Engineer: Which surface of shikimate kinase from Aquificaceae does this 78-residue minibinder cover?

Target: MLYNRVFLVGFMCSGKSTVGRELAHTLGWEFVDVDEEIQRQENNTVAGIFQEKGEAYFRNLELQVLTQLSQRNRLVISTGGGLGANPVAMELMKNKGLVVWLDIPFQEFLERCKGDENRPLLKKSLEEIQLIYQKRKEVYREAHLHLDATKDVPSIVKEIVGFLNR

Starting binder: MKKEELKKKLKEIIEKEGAKVEFFFFPKSLIGAQLIKDGERGLVYYDIDENKAEYVSTSKELKKVLKKIAEKILKELQ

Analyst: It covers a helical surface, where the target's nonpolar Leu63, Pro87, Val88 and Leu92 lie among polar residues such as Gln64, Thr67, Gln68, Glu91 and Lys96. The binder meets it mainly with four strands. Every structure and every verdict on binding here comes from computation, with nothing measured. Each candidate is built from and compared with the best design so far, called the reference.

Engineer: Should V56A be avoided?

Analyst: Yes, predicted binding drops sharply. Binder Val56, on the fourth strand, rests against target Glu91 and Leu92, and with alanine the binder has no reliable placement. Losing two methyl groups probably leaves too little side chain to cover the leucine. Valine stays.

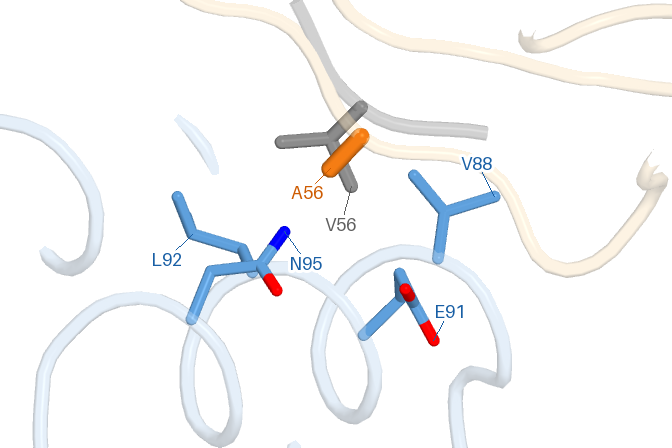
V56A is shown near target Val88, Glu91, Leu92 and Asn95, with the old side chain gray, the new one orange and the target's residues blue. In every panel, a dashed line is a polar contact in that particular model; the text goes by what most predictions agree on, which may be fewer bonds.

Engineer: True or false: the R41F candidate binds less tightly than the reference does.

Analyst: True, it is predicted to bind less tightly. Binder Arg41, on the third strand, only grazes target Val88. Phenylalanine might seem a natural partner for valine, but the candidate's position on the target becomes uncertain. That faint contact doesn't explain the decline. Arginine is kept.

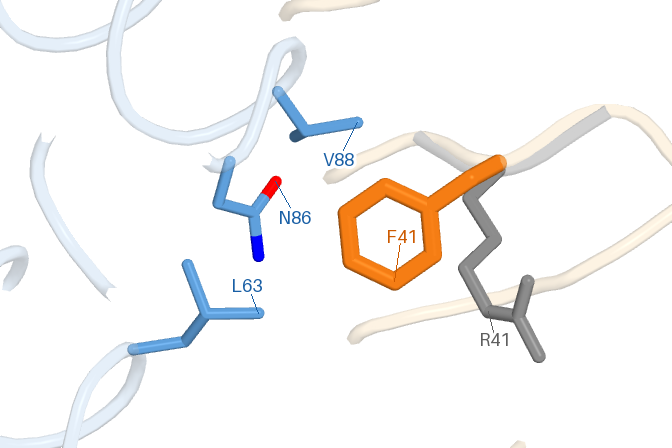
R41F is laid onto the earlier design's pose near target Leu63, Asn86 and Val88.

Engineer: Should I expect L43I+Y45R to boost binding?

Analyst: No, expect a steep decline. On the binder's third strand, Leu43 meets target Val88, and Tyr45 lies against target Thr67 and Leu92. The candidate has no dependable bound arrangement and is dropped. Replacing a ring with a charge beside a leucine could be costly, but this pair doesn't separate the two effects.

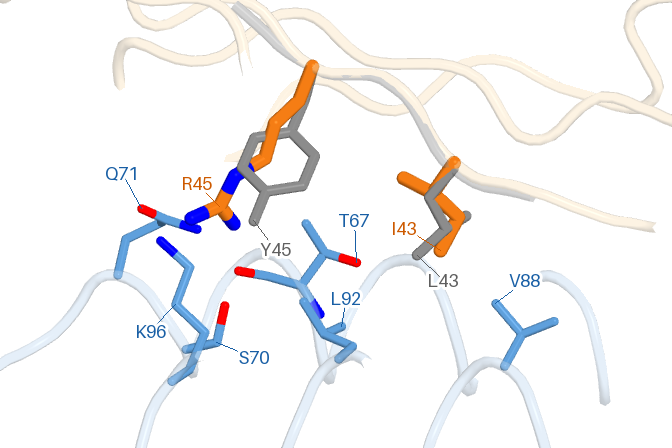
L43I+Y45R is laid onto the earlier design's pose near target Thr67, Val88, Leu92 and Lys96.

Engineer: Should L30F+Y45E be avoided?

Analyst: Yes, computed binding falls a long way. Binder Leu30, on the second strand, touches target Gln71, while binder Tyr45 covers target Thr67 and Leu92. No trustworthy complex emerges after the substitutions. Glutamate may be a poor cover for that partly nonpolar patch, though the bulkier phenylalanine could also contribute. The starting design remains the reference.

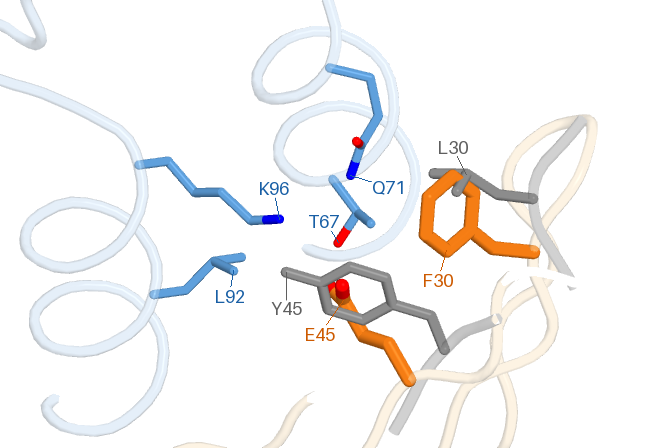
L30F+Y45E is shown with target Thr67, Gln71, Leu92 and Lys96.

Engineer: True or false: the P27I candidate binds less tightly than the reference.

Analyst: False; it is predicted to bind more tightly. Binder Pro27, on the first strand, touches target Gln68, and isoleucine reaches target Gln64 as well. Elsewhere, binder Thr58 gains contact with target Glu91, while binder Leu43 eases away from target Val88. Isoleucine plausibly offers more surface to the glutamines' methylene groups, and it suits a strand better than proline does. P27I is carried forward.

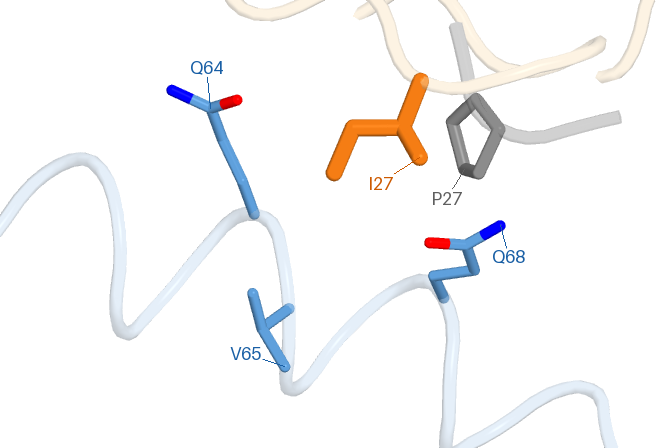
P27I is shown with target Gln64, Val65 and Gln68.

Engineer: Should I expect R41Y to boost binding?

Analyst: No, expect a large decline. Binder Arg41 still just brushes target Val88, and with tyrosine the binder cannot be placed with confidence. Both aromatic replacements have fared poorly, for reasons the contacts don't reveal. The reference is unchanged.

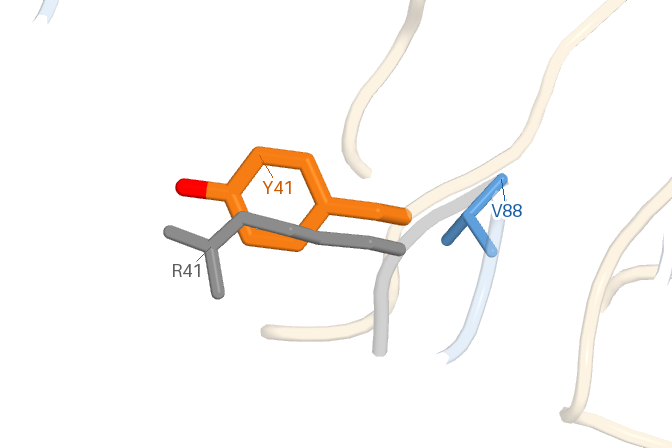
R41Y is shown beside target Val88.

Engineer: Should R41K+E54V be avoided?

Analyst: Yes, modelled binding drops heavily. Binder Glu54, on the fourth strand, forms a salt bridge with target Lys96, which valine cannot make. Lysine at binder position 41 preserves the positive charge near target Val88. The missing bridge is a tempting explanation, but the candidate has no reliable placement and neither substitution is tested alone. Both are discarded.

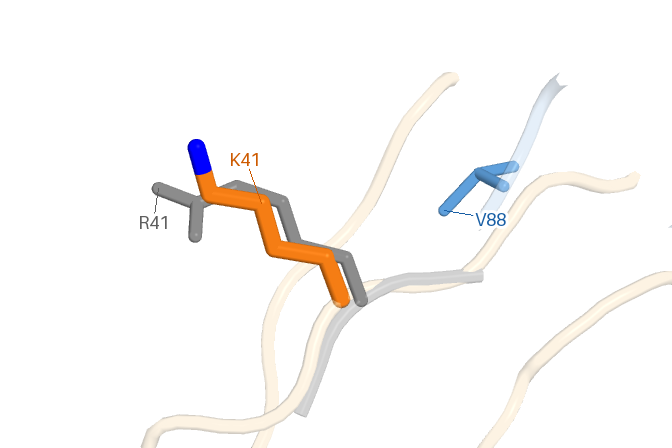
The R41K substitution is shown beside target Val88.

Engineer: True or false: with L43I alone, the binder holds less tightly than the reference.

Analyst: True, and the predicted loss is large. Binder Leu43 now only skims target Thr67, Val88 and Leu92, yet its isomer leaves the bound arrangement unresolved. Branching closer to the backbone may fit this spot badly, although such light contacts hardly account for the size of the effect. This also means Y45R cannot be assumed to have caused the earlier pair's decline. Leucine stays.

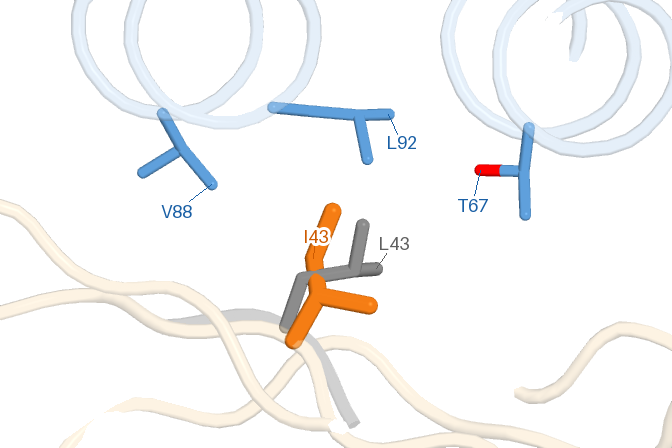
L43I is shown with target Thr67, Val88 and Leu92.

Engineer: Should I expect F25A+V56K to boost binding?

Analyst: No, expect it to weaken greatly. Binder Phe25, on the first strand, lies across target Gln64 and Thr67, and binder Val56 meets target Glu91 and Leu92. Alanine removes the ring, while lysine puts a long, charged chain where a compact nonpolar one sits. Either could explain why no convincing complex appears, and neither is kept.

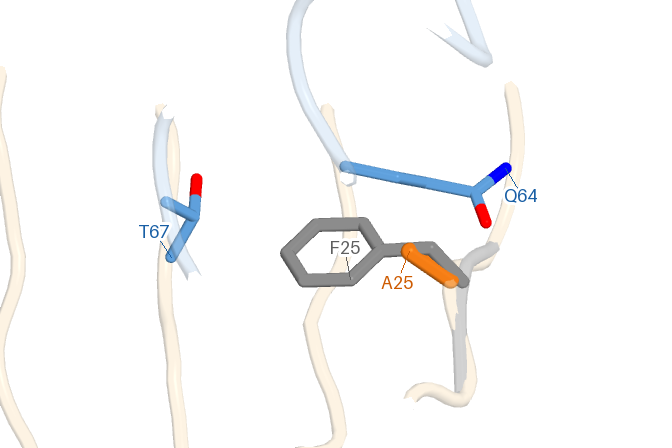
The F25A substitution is laid onto the earlier design's pose near target Gln64 and Thr67.

Engineer: Should F25T be avoided?

Analyst: Yes, predicted binding is far weaker. The binder's position becomes uncertain once Phe25 is gone. Threonine generally suits strands, but it is probably too short to span target Gln64 and Thr67 as the ring does. Phenylalanine remains.

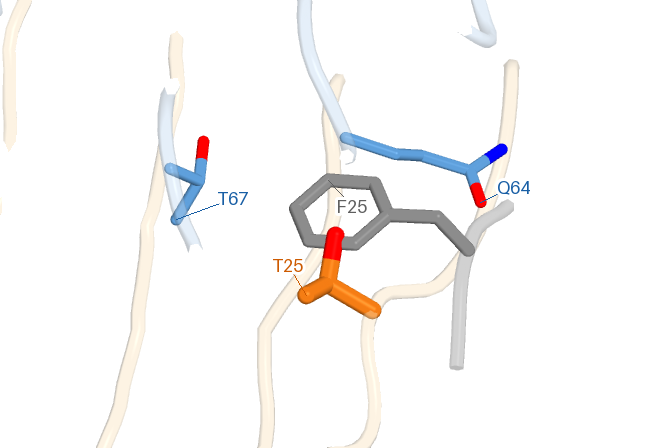
F25T is shown with target Gln64 and Thr67.

Engineer: True or false: the T58P candidate binds less tightly than the reference.

Analyst: False; it is predicted to bind much more tightly. Binder Thr58 sits in a loop against target Pro87 and Glu91. Proline keeps both contacts and adds target Val88, while binder Val56 gains target Asn95. The nonpolar ring likely suits the target's proline and valine, and it may also steady the loop. T58P joins P27I in the reference.

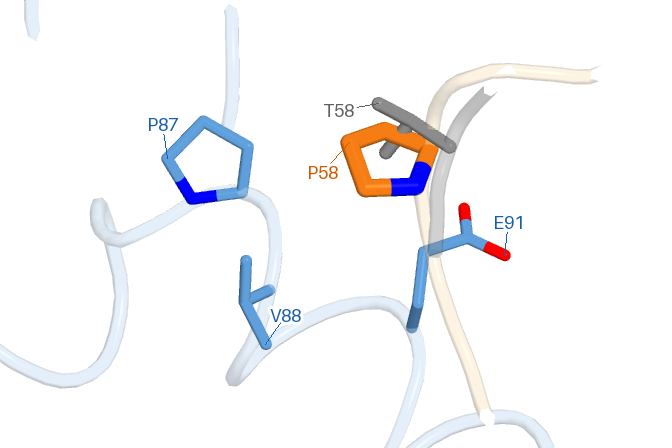
T58P is shown with target Pro87, Val88 and Glu91.

Engineer: Should I expect I27Y to boost binding?

Analyst: Yes, a boost is predicted. Binder Ile27 touches target Gln64 and Gln68, whereas tyrosine retains only Gln68, so the contacts alone don't explain the gain. A flat aromatic face may lie particularly well against a glutamine side chain. Tyr27 enters the reference.

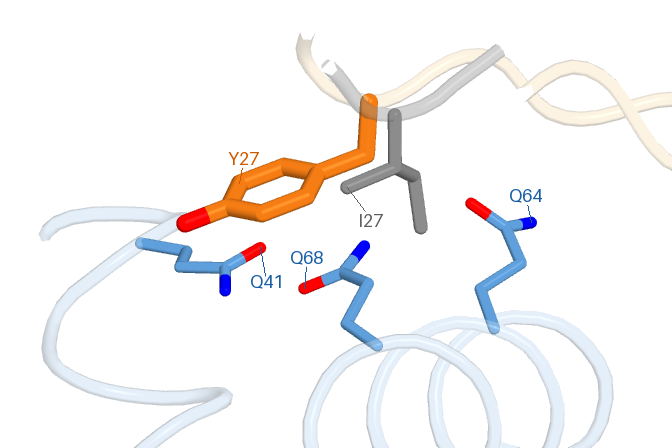
I27Y is shown with target Gln41, Gln64 and Gln68.

Engineer: Should Y27N be avoided?

Analyst: Yes, computed binding drops. Asparagine still meets target Gln68, and binder Leu30 even picks up target Thr67. Since isoleucine outdoes proline here and tyrosine outdoes both isoleucine and asparagine, a broad side chain seems to matter more than simply making contact. Tyrosine is retained.

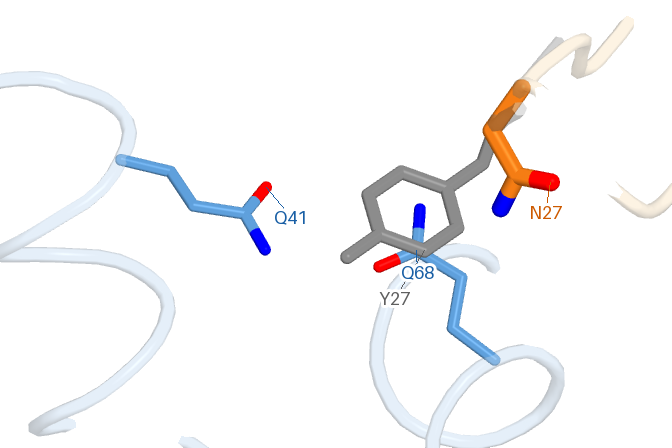
Y27N is shown with target Gln41 and Gln68.

Engineer: True or false: R41Y, made on the present reference, binds less tightly than that reference.

Analyst: True, modelled binding is weaker. This time the binder can be placed, and tyrosine grazes target Val88 just as arginine does. Meanwhile binder Gln34, on the second strand, loses its contact with target Leu63. The ring appears to add nothing locally and may disturb packing nearby. Arginine stays.

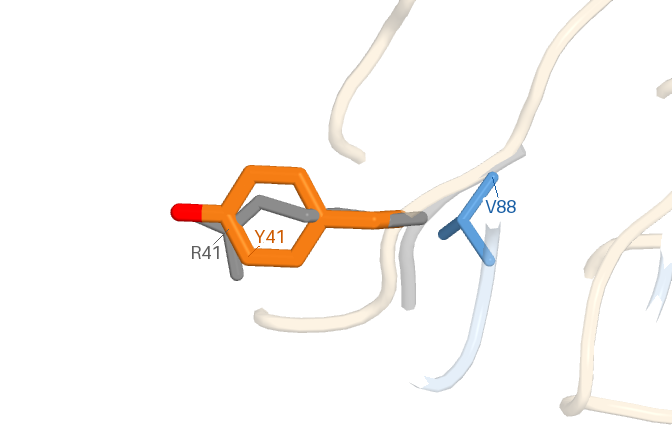
R41Y is shown next to target Val88.

Engineer: Should I expect I31L+Y45F to boost binding?

Analyst: Yes, expect a boost. Binder position 31, on the second strand, makes no lasting target contact with either side chain. Binder Phe45 keeps the tyrosine's contacts with target Thr67 and Leu92 and adds target Lys96. Binder Tyr27 also reaches target Gln41, and binder Leu30 gains target Thr67 and Gln68. Shedding the hydroxyl may let the ring settle against the lysine's carbon chain, but I31L could be adjusting the sheet, so neither gets sole credit. Both are carried forward.

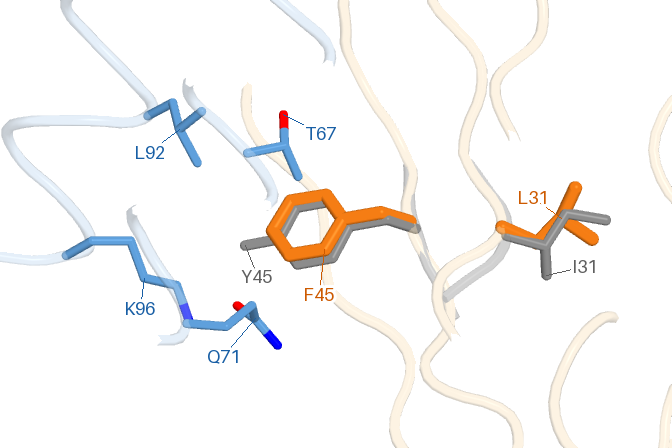
I31L+Y45F is shown with target Thr67, Gln71, Leu92 and Lys96.

Engineer: Should F25Y+D47I be avoided?

Analyst: Yes, predicted binding falls steeply. Tyrosine at binder position 25 keeps target Gln64 but loses target Thr67. Binder position 47, on the third strand, only brushes target Gln71 before and after. Binder Phe23, Gln34 and Leu43 all lose contact with target Leu63. The added hydroxyl might push the sheet out of position, though an effect of D47I cannot be excluded. Neither is adopted.

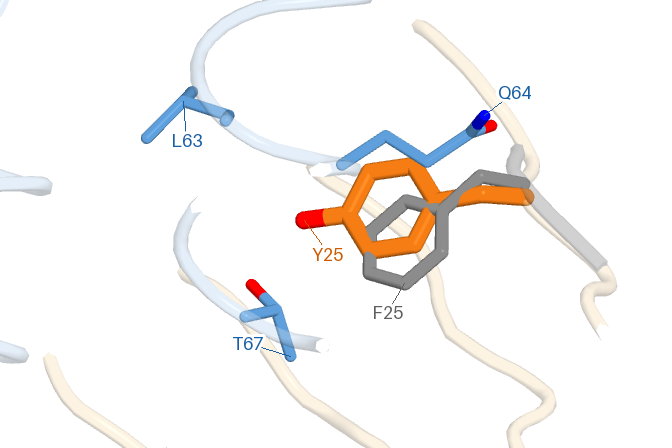
The F25Y substitution is shown with target Leu63, Gln64 and Thr67.

Engineer: True or false: the F25L candidate binds less tightly than the reference.

Analyst: True, it is expected to bind less tightly. Leucine touches target Gln64 and Thr67 just as phenylalanine does. It presumably preserves some nonpolar packing but covers the helix less well than a flat ring. The binder keeps Phe25.

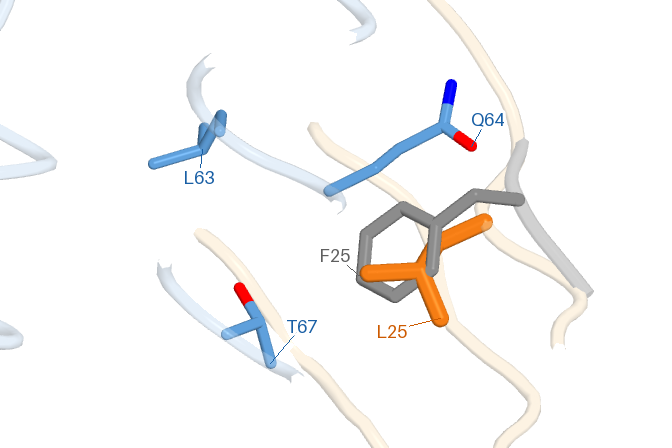
F25L is shown with target Leu63, Gln64 and Thr67.

Engineer: Which design comes out best overall?

Analyst: The one carrying P27Y+I31L+Y45F+T58P relative to the start. It is predicted to bind far better than the starting binder, and its interface is modelled with confidence.

Final binder: MKKEELKKKLKEIIEKEGAKVEFFFFYKSLLGAQLIKDGERGLVFYDIDENKAEYVSPSKELKKVLKKIAEKILKELQ

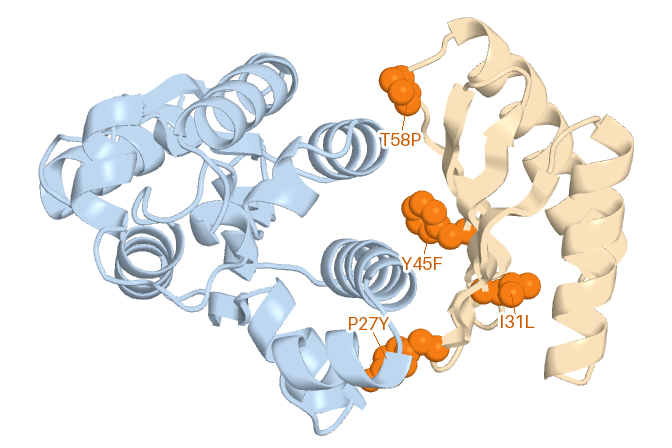
The whole final complex is shown with the target pale blue, the binder pale orange and the side chains that differ from the start as orange spheres.

Engineer: What does this target want from a binder?

Analyst: The predictions favor a sheet that lays aromatic and aliphatic side chains across the target's helices, including their polar residues. They favor binder Phe25 over target Gln64 and Thr67, a broad residue such as binder Tyr27 against target Gln41 and Gln68, and binder Phe45 against target Thr67, Leu92 and Lys96, the last tested only together with I31L. They also favor binder Leu43 against target Leu63 and Leu92, binder Val56 against target Glu91, Leu92 and Asn95, and binder Pro58 in the loop over target Pro87, Val88 and Glu91.

The best design also has binder Phe23 and Gln34 on target Leu63, binder Leu30 on target Thr67 and Gln68, and the salt bridge from binder Glu54 to target Lys96, though no candidate isolates their contributions.

On the binder, the predictions disfavor smaller side chains at 25 and 56, asparagine in place of tyrosine at 27, isoleucine at 43, and aromatic replacements for Arg41. Charges at 45 or 56 and tyrosine at 25 also look unfavorable, but that evidence comes only from paired substitutions.